A lysine on a strand, beside a patch of valine, leucine and tyrosine, marked the site on the target, a bacterial protein containing a heavy-metal-associated domain. The binder was a nanobody, numbered sequentially along its chain. Every structure here, like every gain, loss or tie, was a computational estimate rather than a measurement.

Target sequence, possibly a single domain: MDTTILVVEQLRDRPTADRLRRLLDGEPGVAGVVALEERGEIYVKHNPARTPYTRLLARLEGEGFRARVKL

Starting nanobody: EVQLQASGGGFVQPGGSLRLSCAASGAIDSDADMGWFRQAPGKEREFVSAILVSFGGLHYYADSVKGRFTISRDNSKNTVYLQMNSLRAEDTATYYCAWGEWWGNDFIVYYWGQGTQVTVSS

Co-folded model of the target and the binder:
Amino acid sequence: MDTTILVVEQLRDRPTADRLRRLLDGEPGVAGVVALEERGEIYVKHNPARTPYTRLLARLEGEGFRARVKL
Amino acid sequence: EVQLQASGGGFVQPGGSLRLSCAASGAIDSDADMGWFRQAPGKEREFVSAILVSFGGLHYYADSVKGRFTISRDNSKNTVYLQMNSLRAEDTATYYCAWGEWWGNDFIVYYWGQGTQVTVSS
């Protein structure tokens, strides 16, 4: 399991955090999701062999979010 | 088996502070997530805060306590603390220490501690 921190430009409120949590939790290799809307960050615990971080980014970009990986 | 002992509850005026402690003993798994829940009379037990070890030690808080509560840990003692500042009447509850794992979007509790009462009253 890896933990990836995604910085999402649009993540600034609870409704967006809720949408992002549901979206990412729906990916097959994701085991846990924590959103920090005050920081614009979402933490994803995932199996990189099933769902690499590039797939997480692609999923968010496909839904119109601008995201990048933090460290 | 893990045993959790919470302490530090009490009576305080609104605006006051308390510090809760939770000491873990037994078969300690240092990879487990540690946190706090609370339950007011007639309400469901609700998540307050956790240290999420599998998320790189992330300190996570429920909205109702963000900016007022601070969670911390003493690794040498397997003790987790909850510093509660700017307390309000709505924070009145029995506080429970929890050891578990963040799964999906929720903290899943494996072991509960005994509750400690926090009462905020003018």

At the outset, the binder's CDR2 loop lay across the target's Val34, Leu36 and Tyr43, while CDR3 reached the target's Lys45 and the backbone of Ala31 and Val33. Each step made substitutions in the baseline, the best binder up to that point.

## Step 1: positions 58 and 104

With p.Leu58Tyr and p.Gly104Ile, the design came out far behind in the prediction. In CDR2, Leu58 had rested on the target's Val34, Leu36 and Tyr43; in CDR3, Gly104 had formed backbone hydrogen bonds with the target's Ala31 and Val33. The variant could not be placed reliably. Either larger side chain might have crowded the interface.

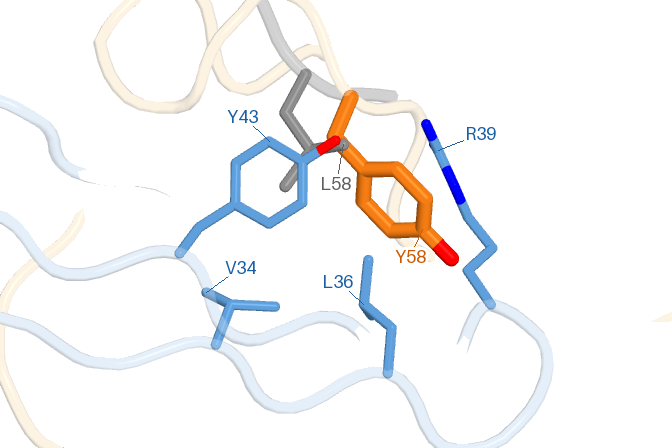
The p.Leu58Tyr substitution, old side chain in gray and new in orange, with the target's Val34, Leu36 and Tyr43 in blue. Here and below, any dashes link polar atoms that lie close in one sampled model; the text goes by what most predictions agree on, which may be fewer bonds.

## Step 2: positions 104 and 105

The CDR3 pair p.Gly104Tyr and p.Asn105Met ranked lower. Tyr104 kept both backbone bonds and added contact with the target's Asp25, while Met105 lay against the target's Arg21, as asparagine had. These contacts did not explain the decline.

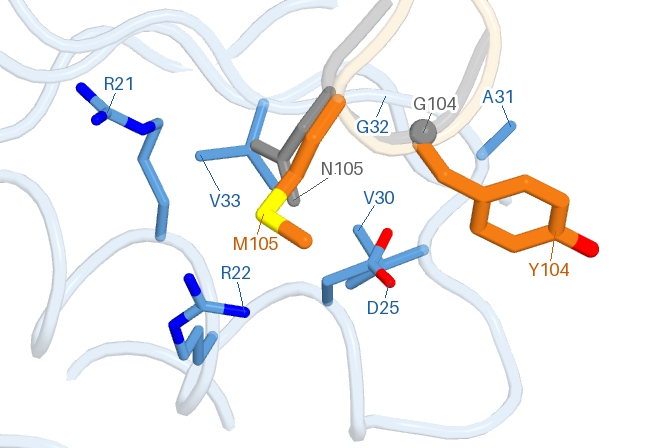
The p.Gly104Tyr and p.Asn105Met substitutions with target Arg21, Asp25, Ala31 and Val33.

## Step 3: positions 103 and 108

The modelled interface improved with p.Trp103Leu and p.Ile108Glu, and both entered the baseline. Trp103 had only grazed the target's Ala31, and leucine brushed Ala31 and Lys45. Neither residue at 108 held a lasting target contact. Shedding exposed hydrophobic bulk from CDR3 may have helped, but neither substitution could be credited alone.

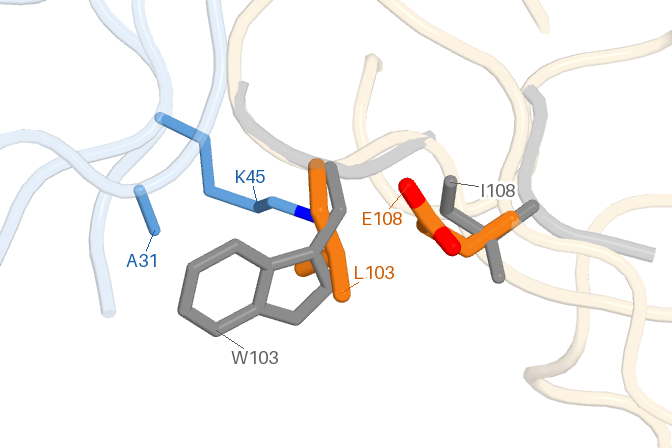
The p.Trp103Leu and p.Ile108Glu substitutions with target Ala31 and Lys45.

## Step 4: position 105

The predicted effect of p.Asn105Thr was positive, and it was carried forward. Asparagine had leaned on the target's Arg21; threonine reached both Arg21 and Asp25. Its compact, polar side chain plausibly suited this charged helical surface. Elsewhere, the binder's Lys66 no longer sat near the like charge of the target's Arg14, which may also have helped.

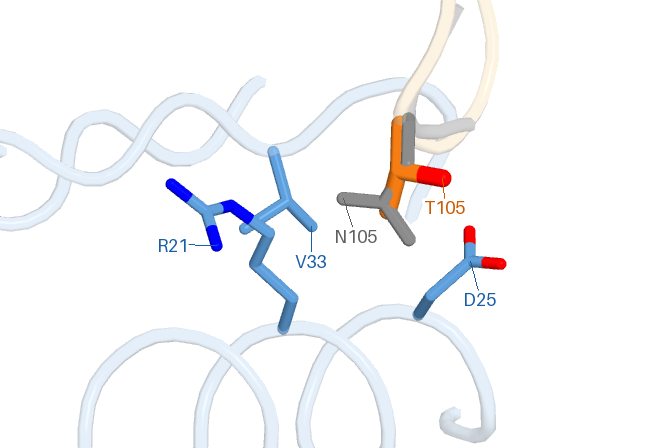
The p.Asn105Thr substitution with target Arg21, Asp25 and Val33.

## Step 5: positions 55 and 101

Combining p.Phe55Val with p.Glu101Ile ranked much lower. Phe55 in CDR2 had covered the target's Gly32, Val34, Tyr43 and Lys45, and Glu101 in CDR3 had formed a salt bridge with that lysine. The variant gave up both an aromatic ring and a complementary charge, and no dependable pose emerged.

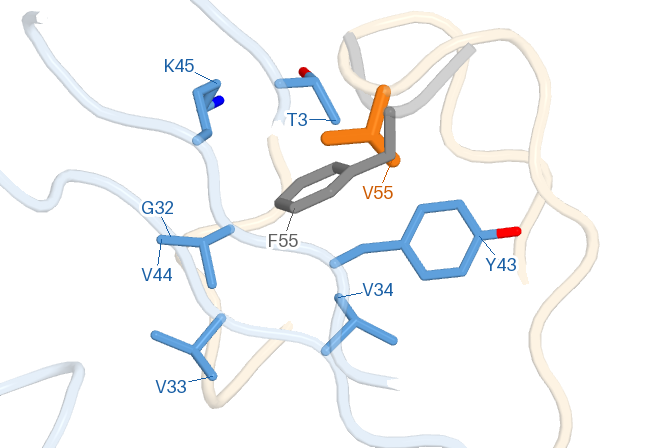
The p.Phe55Val substitution, laid onto the earlier pose, with target Gly32, Val34, Tyr43 and Lys45.

## Step 6: positions 55 and 103

With p.Phe55Val and p.Leu103Ile, the design came out ahead in the prediction and became the baseline. Of the phenylalanine's target partners, Val55 retained only Tyr43, while Ile103 skimmed the target's Ala31 as leucine had.

CDR2 contacts also rearranged. The binder's Gly56 took over from Ser54 in making a backbone hydrogen bond to the target's Thr3. Binder Leu52 lost its packing against target Val34, and Ser54 its packing against target Lys45. The loop may have settled more comfortably, though the pair's contributions were not separated. Since valine was acceptable here, losing Glu101 became the likelier explanation for step 5.

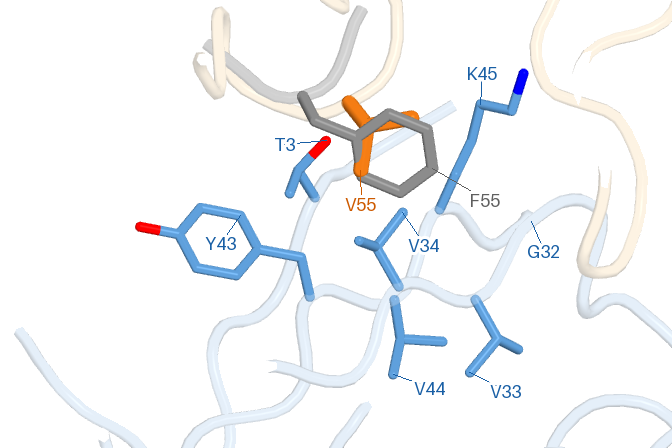
The p.Phe55Val substitution with target Thr3, Val34, Tyr43 and Lys45.

## Step 7: positions 55 and 56

The modelled interface deteriorated sharply with p.Val55Ala and p.Gly56Ser. Val55 had touched the target's Tyr43 and Gly56 had bonded to its Thr3, but the variant had no trustworthy placement. Alanine might have been too short to reach the ring, or serine might have restricted the loop's backbone.

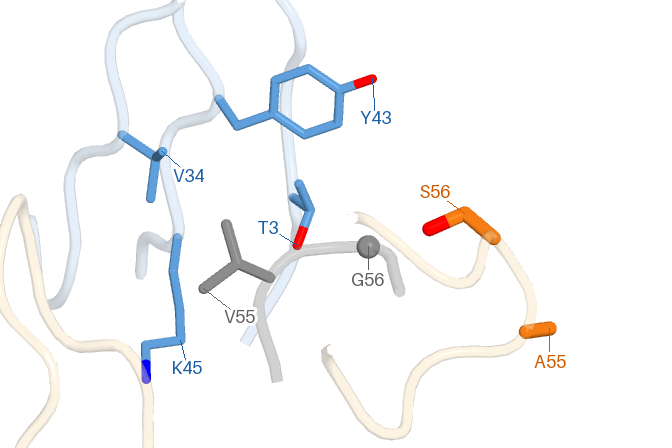
The p.Val55Ala and p.Gly56Ser substitutions, laid onto the earlier pose, with target Thr3 and Tyr43.

## Step 8: positions 54 and 105

Together, p.Ser54Arg and p.Thr105Tyr had a strongly negative predicted effect. Ser54 had hydrogen-bonded to the target's Lys45, and Thr105 had sat against its Arg21 and Asp25. The new complex was too uncertain to read. Arginine could have brought a repelling charge near the lysine, or tyrosine too much bulk to the helix.

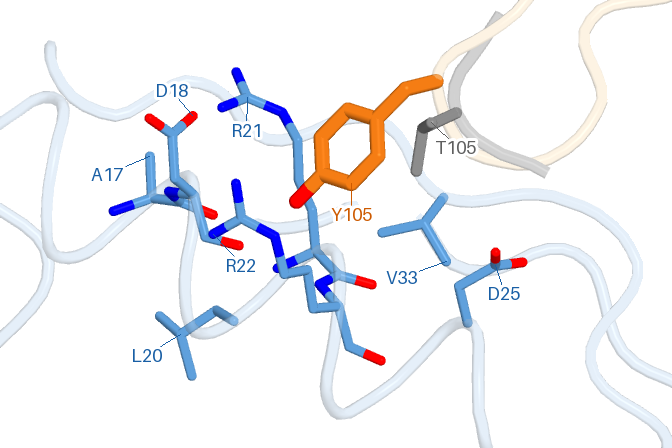
The p.Thr105Tyr substitution, laid onto the earlier pose, with target Arg21 and Asp25.

## Step 9: positions 58 and 104

The variant carrying p.Leu58Trp and p.Gly104Arg ranked far below the baseline. Without a reliable pose, neither the leucine's hydrophobic packing nor the glycine's backbone bonds could be traced. As in step 1, an aromatic ring at 58 accompanied the drop, hinting that the target's Val34, Leu36 and Tyr43 left limited room, though position 104 changed both times too.

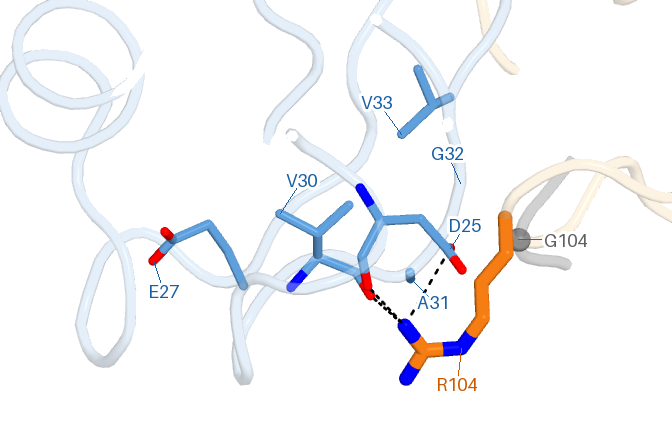
The p.Gly104Arg substitution with target Asp25, Ala31 and Val33.

## Step 10: position 56

On its own, p.Gly56Leu came out far behind in the prediction. The glycine's bond to the target's Thr3 disappeared, leucine found no stable partner, and the binder shifted on the target. Glycine permits backbone angles that other residues adopt poorly, and CDR2 may have depended on that freedom.

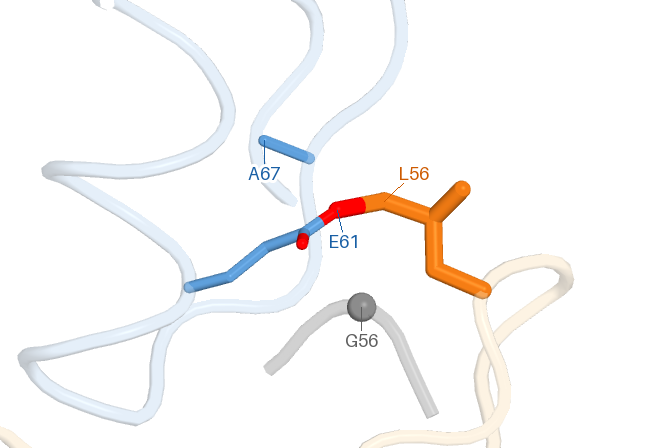
The p.Gly56Leu substitution, with the old binder laid onto the new pose, and target Glu61 and Ala67.

## Step 11: position 104

The predicted effect of p.Gly104Ala was negative. Alanine preserved the backbone bonds to the target's Ala31 and Val33, but the binder's neighbouring Thr105 lost touch with the target's Asp25. The methyl group may have nudged the loop without contributing a contact in return.

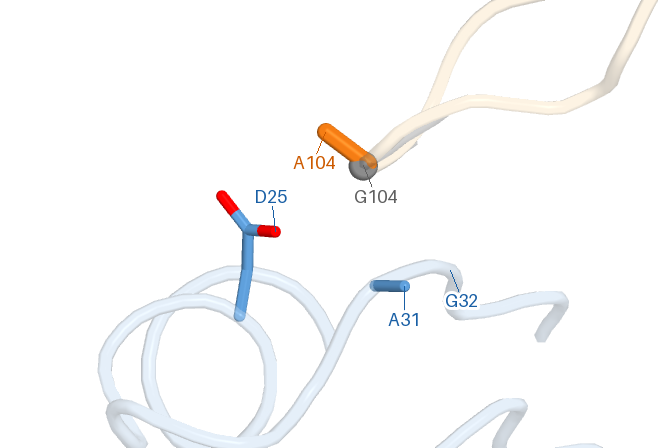
The p.Gly104Ala substitution with target Asp25, Ala31 and Gly32.

## Step 12: position 56

With p.Gly56Tyr, the design ranked much lower. In place of the glycine's backbone bond, tyrosine hydrogen-bonded to the backbone of the target's Thr3 and lay against Thr3, Ile5 and Tyr43. Binder residues Leu52, Ser54 and Val55 also gained contacts, with target Val34, Thr3 and Lys45 respectively. The richer contacts did not account for the outcome; a less favorable loop shape remained a possible cause.

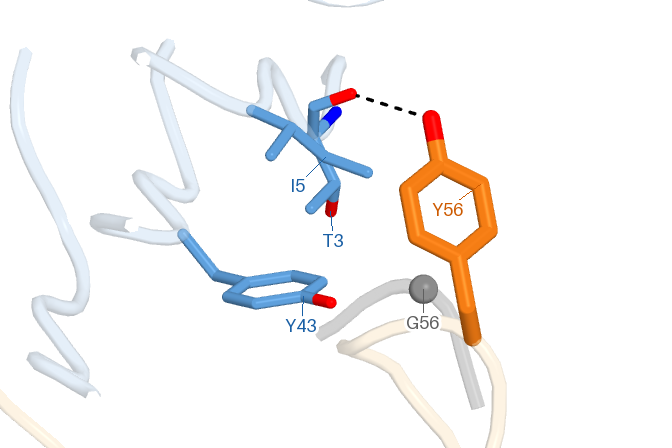
The p.Gly56Tyr substitution with target Thr3, Ile5 and Tyr43.

## Step 13: positions 102 and 104

After p.Trp102Tyr and p.Gly104Phe, the modelled interface deteriorated severely. Trp102 had covered the target's Gly32 and Val34, hydrogen-bonded to the Val33 backbone, and used its own backbone to bond to Lys45. Gly104 had secured the same strand edge. No credible pose remained. Tyrosine may have failed to reproduce the indole's shape and hydrogen bond, although the phenylalanine could also have been responsible.

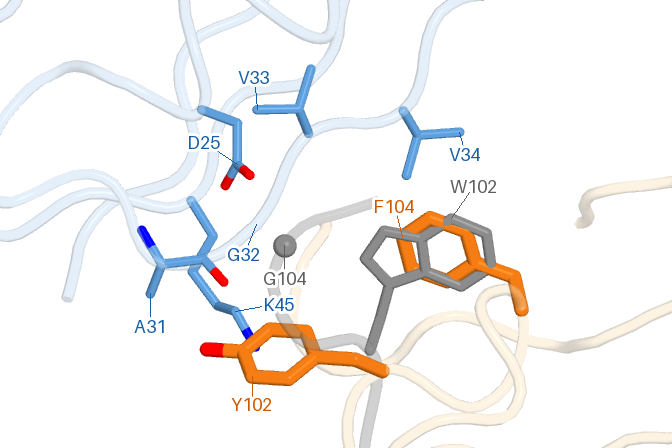
The p.Trp102Tyr and p.Gly104Phe substitutions, laid onto the earlier pose, with target Ala31, Val33, Val34 and Lys45.

## Step 14: positions 52 and 54

The CDR2 pair p.Leu52Tyr and p.Ser54Asn fell far behind in the prediction. Leu52 had made only glancing contact with the target's Val34, while Ser54 had bonded to its Lys45. The variant's position was unresolved. Both replacements were larger and might have disturbed the loop's fit.

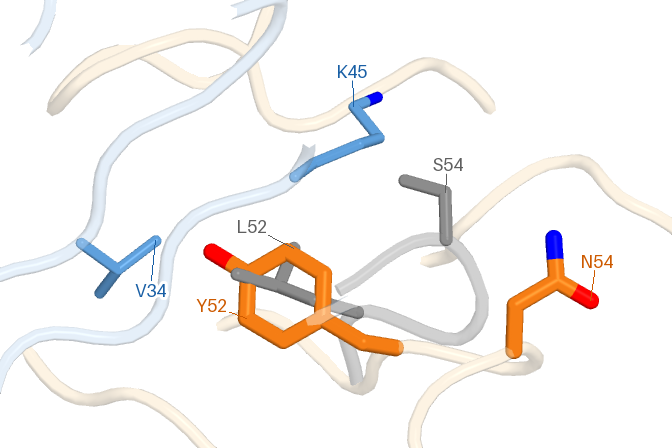
The p.Leu52Tyr and p.Ser54Asn substitutions, laid onto the earlier pose, with target Val34 and Lys45.

## Step 15: positions 56 and 103

Pairing p.Gly56Leu with p.Ile103Val had a large negative effect in the prediction. Leu56 exchanged the bond to the target's Thr3 for a faint contact with Ile5, and Val103 lost the isoleucine's light touch on the target's Ala31. Given step 10, the leucine was probably sufficient to explain the drop.

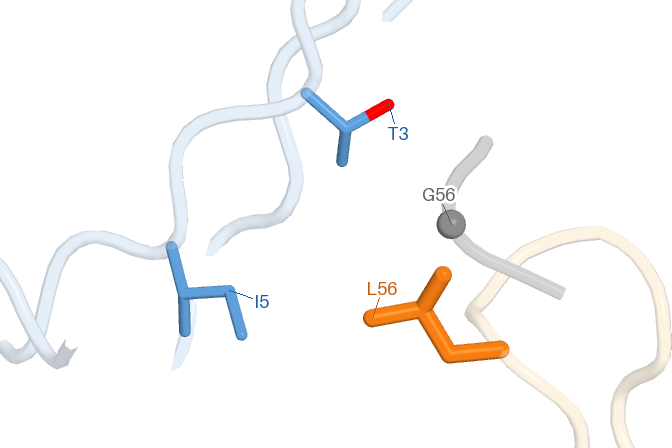
The p.Gly56Leu substitution with target Thr3 and Ile5.

## Step 16: position 56

The single substitution p.Gly56Gln ranked lower. Glutamine replaced the glycine's backbone bond by resting against the target's Thr3 and hydrogen-bonding to its backbone. It cost less than leucine or tyrosine, yet every replacement pointed to a preference for glycine, perhaps for its flexibility.

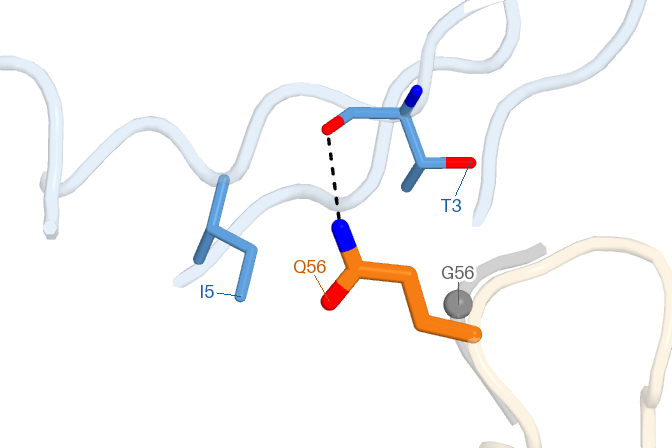
The p.Gly56Gln substitution with target Thr3 and Ile5.

## Step 17: positions 54 and 104

With p.Ser54Thr and p.Gly104Arg, the ranking was essentially unchanged, and neither was adopted. Thr54 preserved the hydroxyl group and the hydrogen bond to the target's Lys45. Arg104 kept the bonds to the target's Ala31 and Val33, and engaged its Asp25 through packing, a salt bridge and a hydrogen bond to the backbone. Charge pairing may have offset a cost of replacing glycine. That arginine could be accommodated also cast more suspicion on Trp58 in step 9.

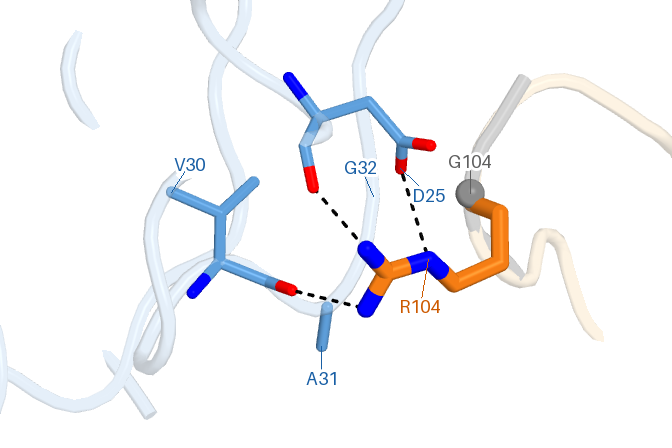
The p.Gly104Arg substitution with target Asp25, Val30 and Ala31.

## What the predictions favored

The best design was the baseline from step 6, carrying p.Phe55Val, p.Trp103Ile, p.Asn105Thr and p.Ile108Glu. It ranked far above the start, with a confidently modelled interface.

Final nanobody: EVQLQASGGGFVQPGGSLRLSCAASGAIDSDADMGWFRQAPGKEREFVSAILVSVGGLHYYADSVKGRFTISRDNSKNTVYLQMNSLRAEDTATYYCAWGEWIGTDFEVYYWGQGTQVTVSS

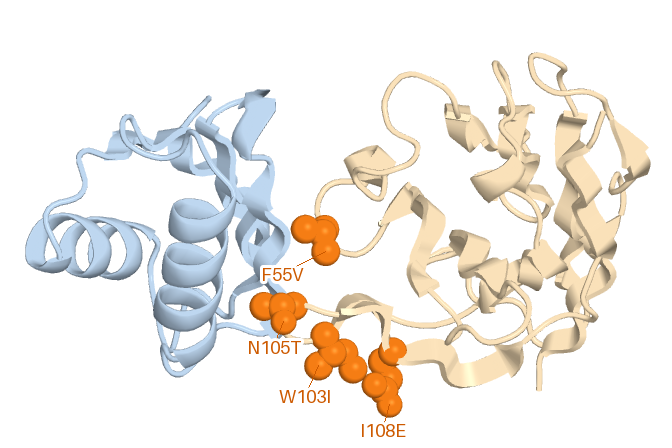
The final complex, with the target in pale blue, the binder in pale orange and side chains differing from the start as orange spheres.

The predictions favored hydrophobic cover for the target's Val34, Leu36 and Tyr43, supplied by the binder's Val55, Leu58, Tyr60 and Trp102. They favored an acid at binder position 101 and a small hydroxyl side chain at 54, both facing the target's Lys45, and compact threonine at 105 against its Arg21 and Asp25. The framework's Asp63 and Lys66 formed salt bridges with the target's Arg14 and Glu38, but were never varied.

Backbone hydrogen bonds completed the interface, from Gly56 to the target's Thr3 and from Gly104 to its Ala31 and Val33. The clearest substitutions to avoid were replacements of Gly56, even those adding contacts, and alanine at 104, where only arginine appeared in a variant that held level. On weaker evidence from paired substitutions, the predictions also discouraged aromatic residues at 58, losing Glu101 or Trp102, shrinking Val55, and adding much bulk at 52, 54 or 105.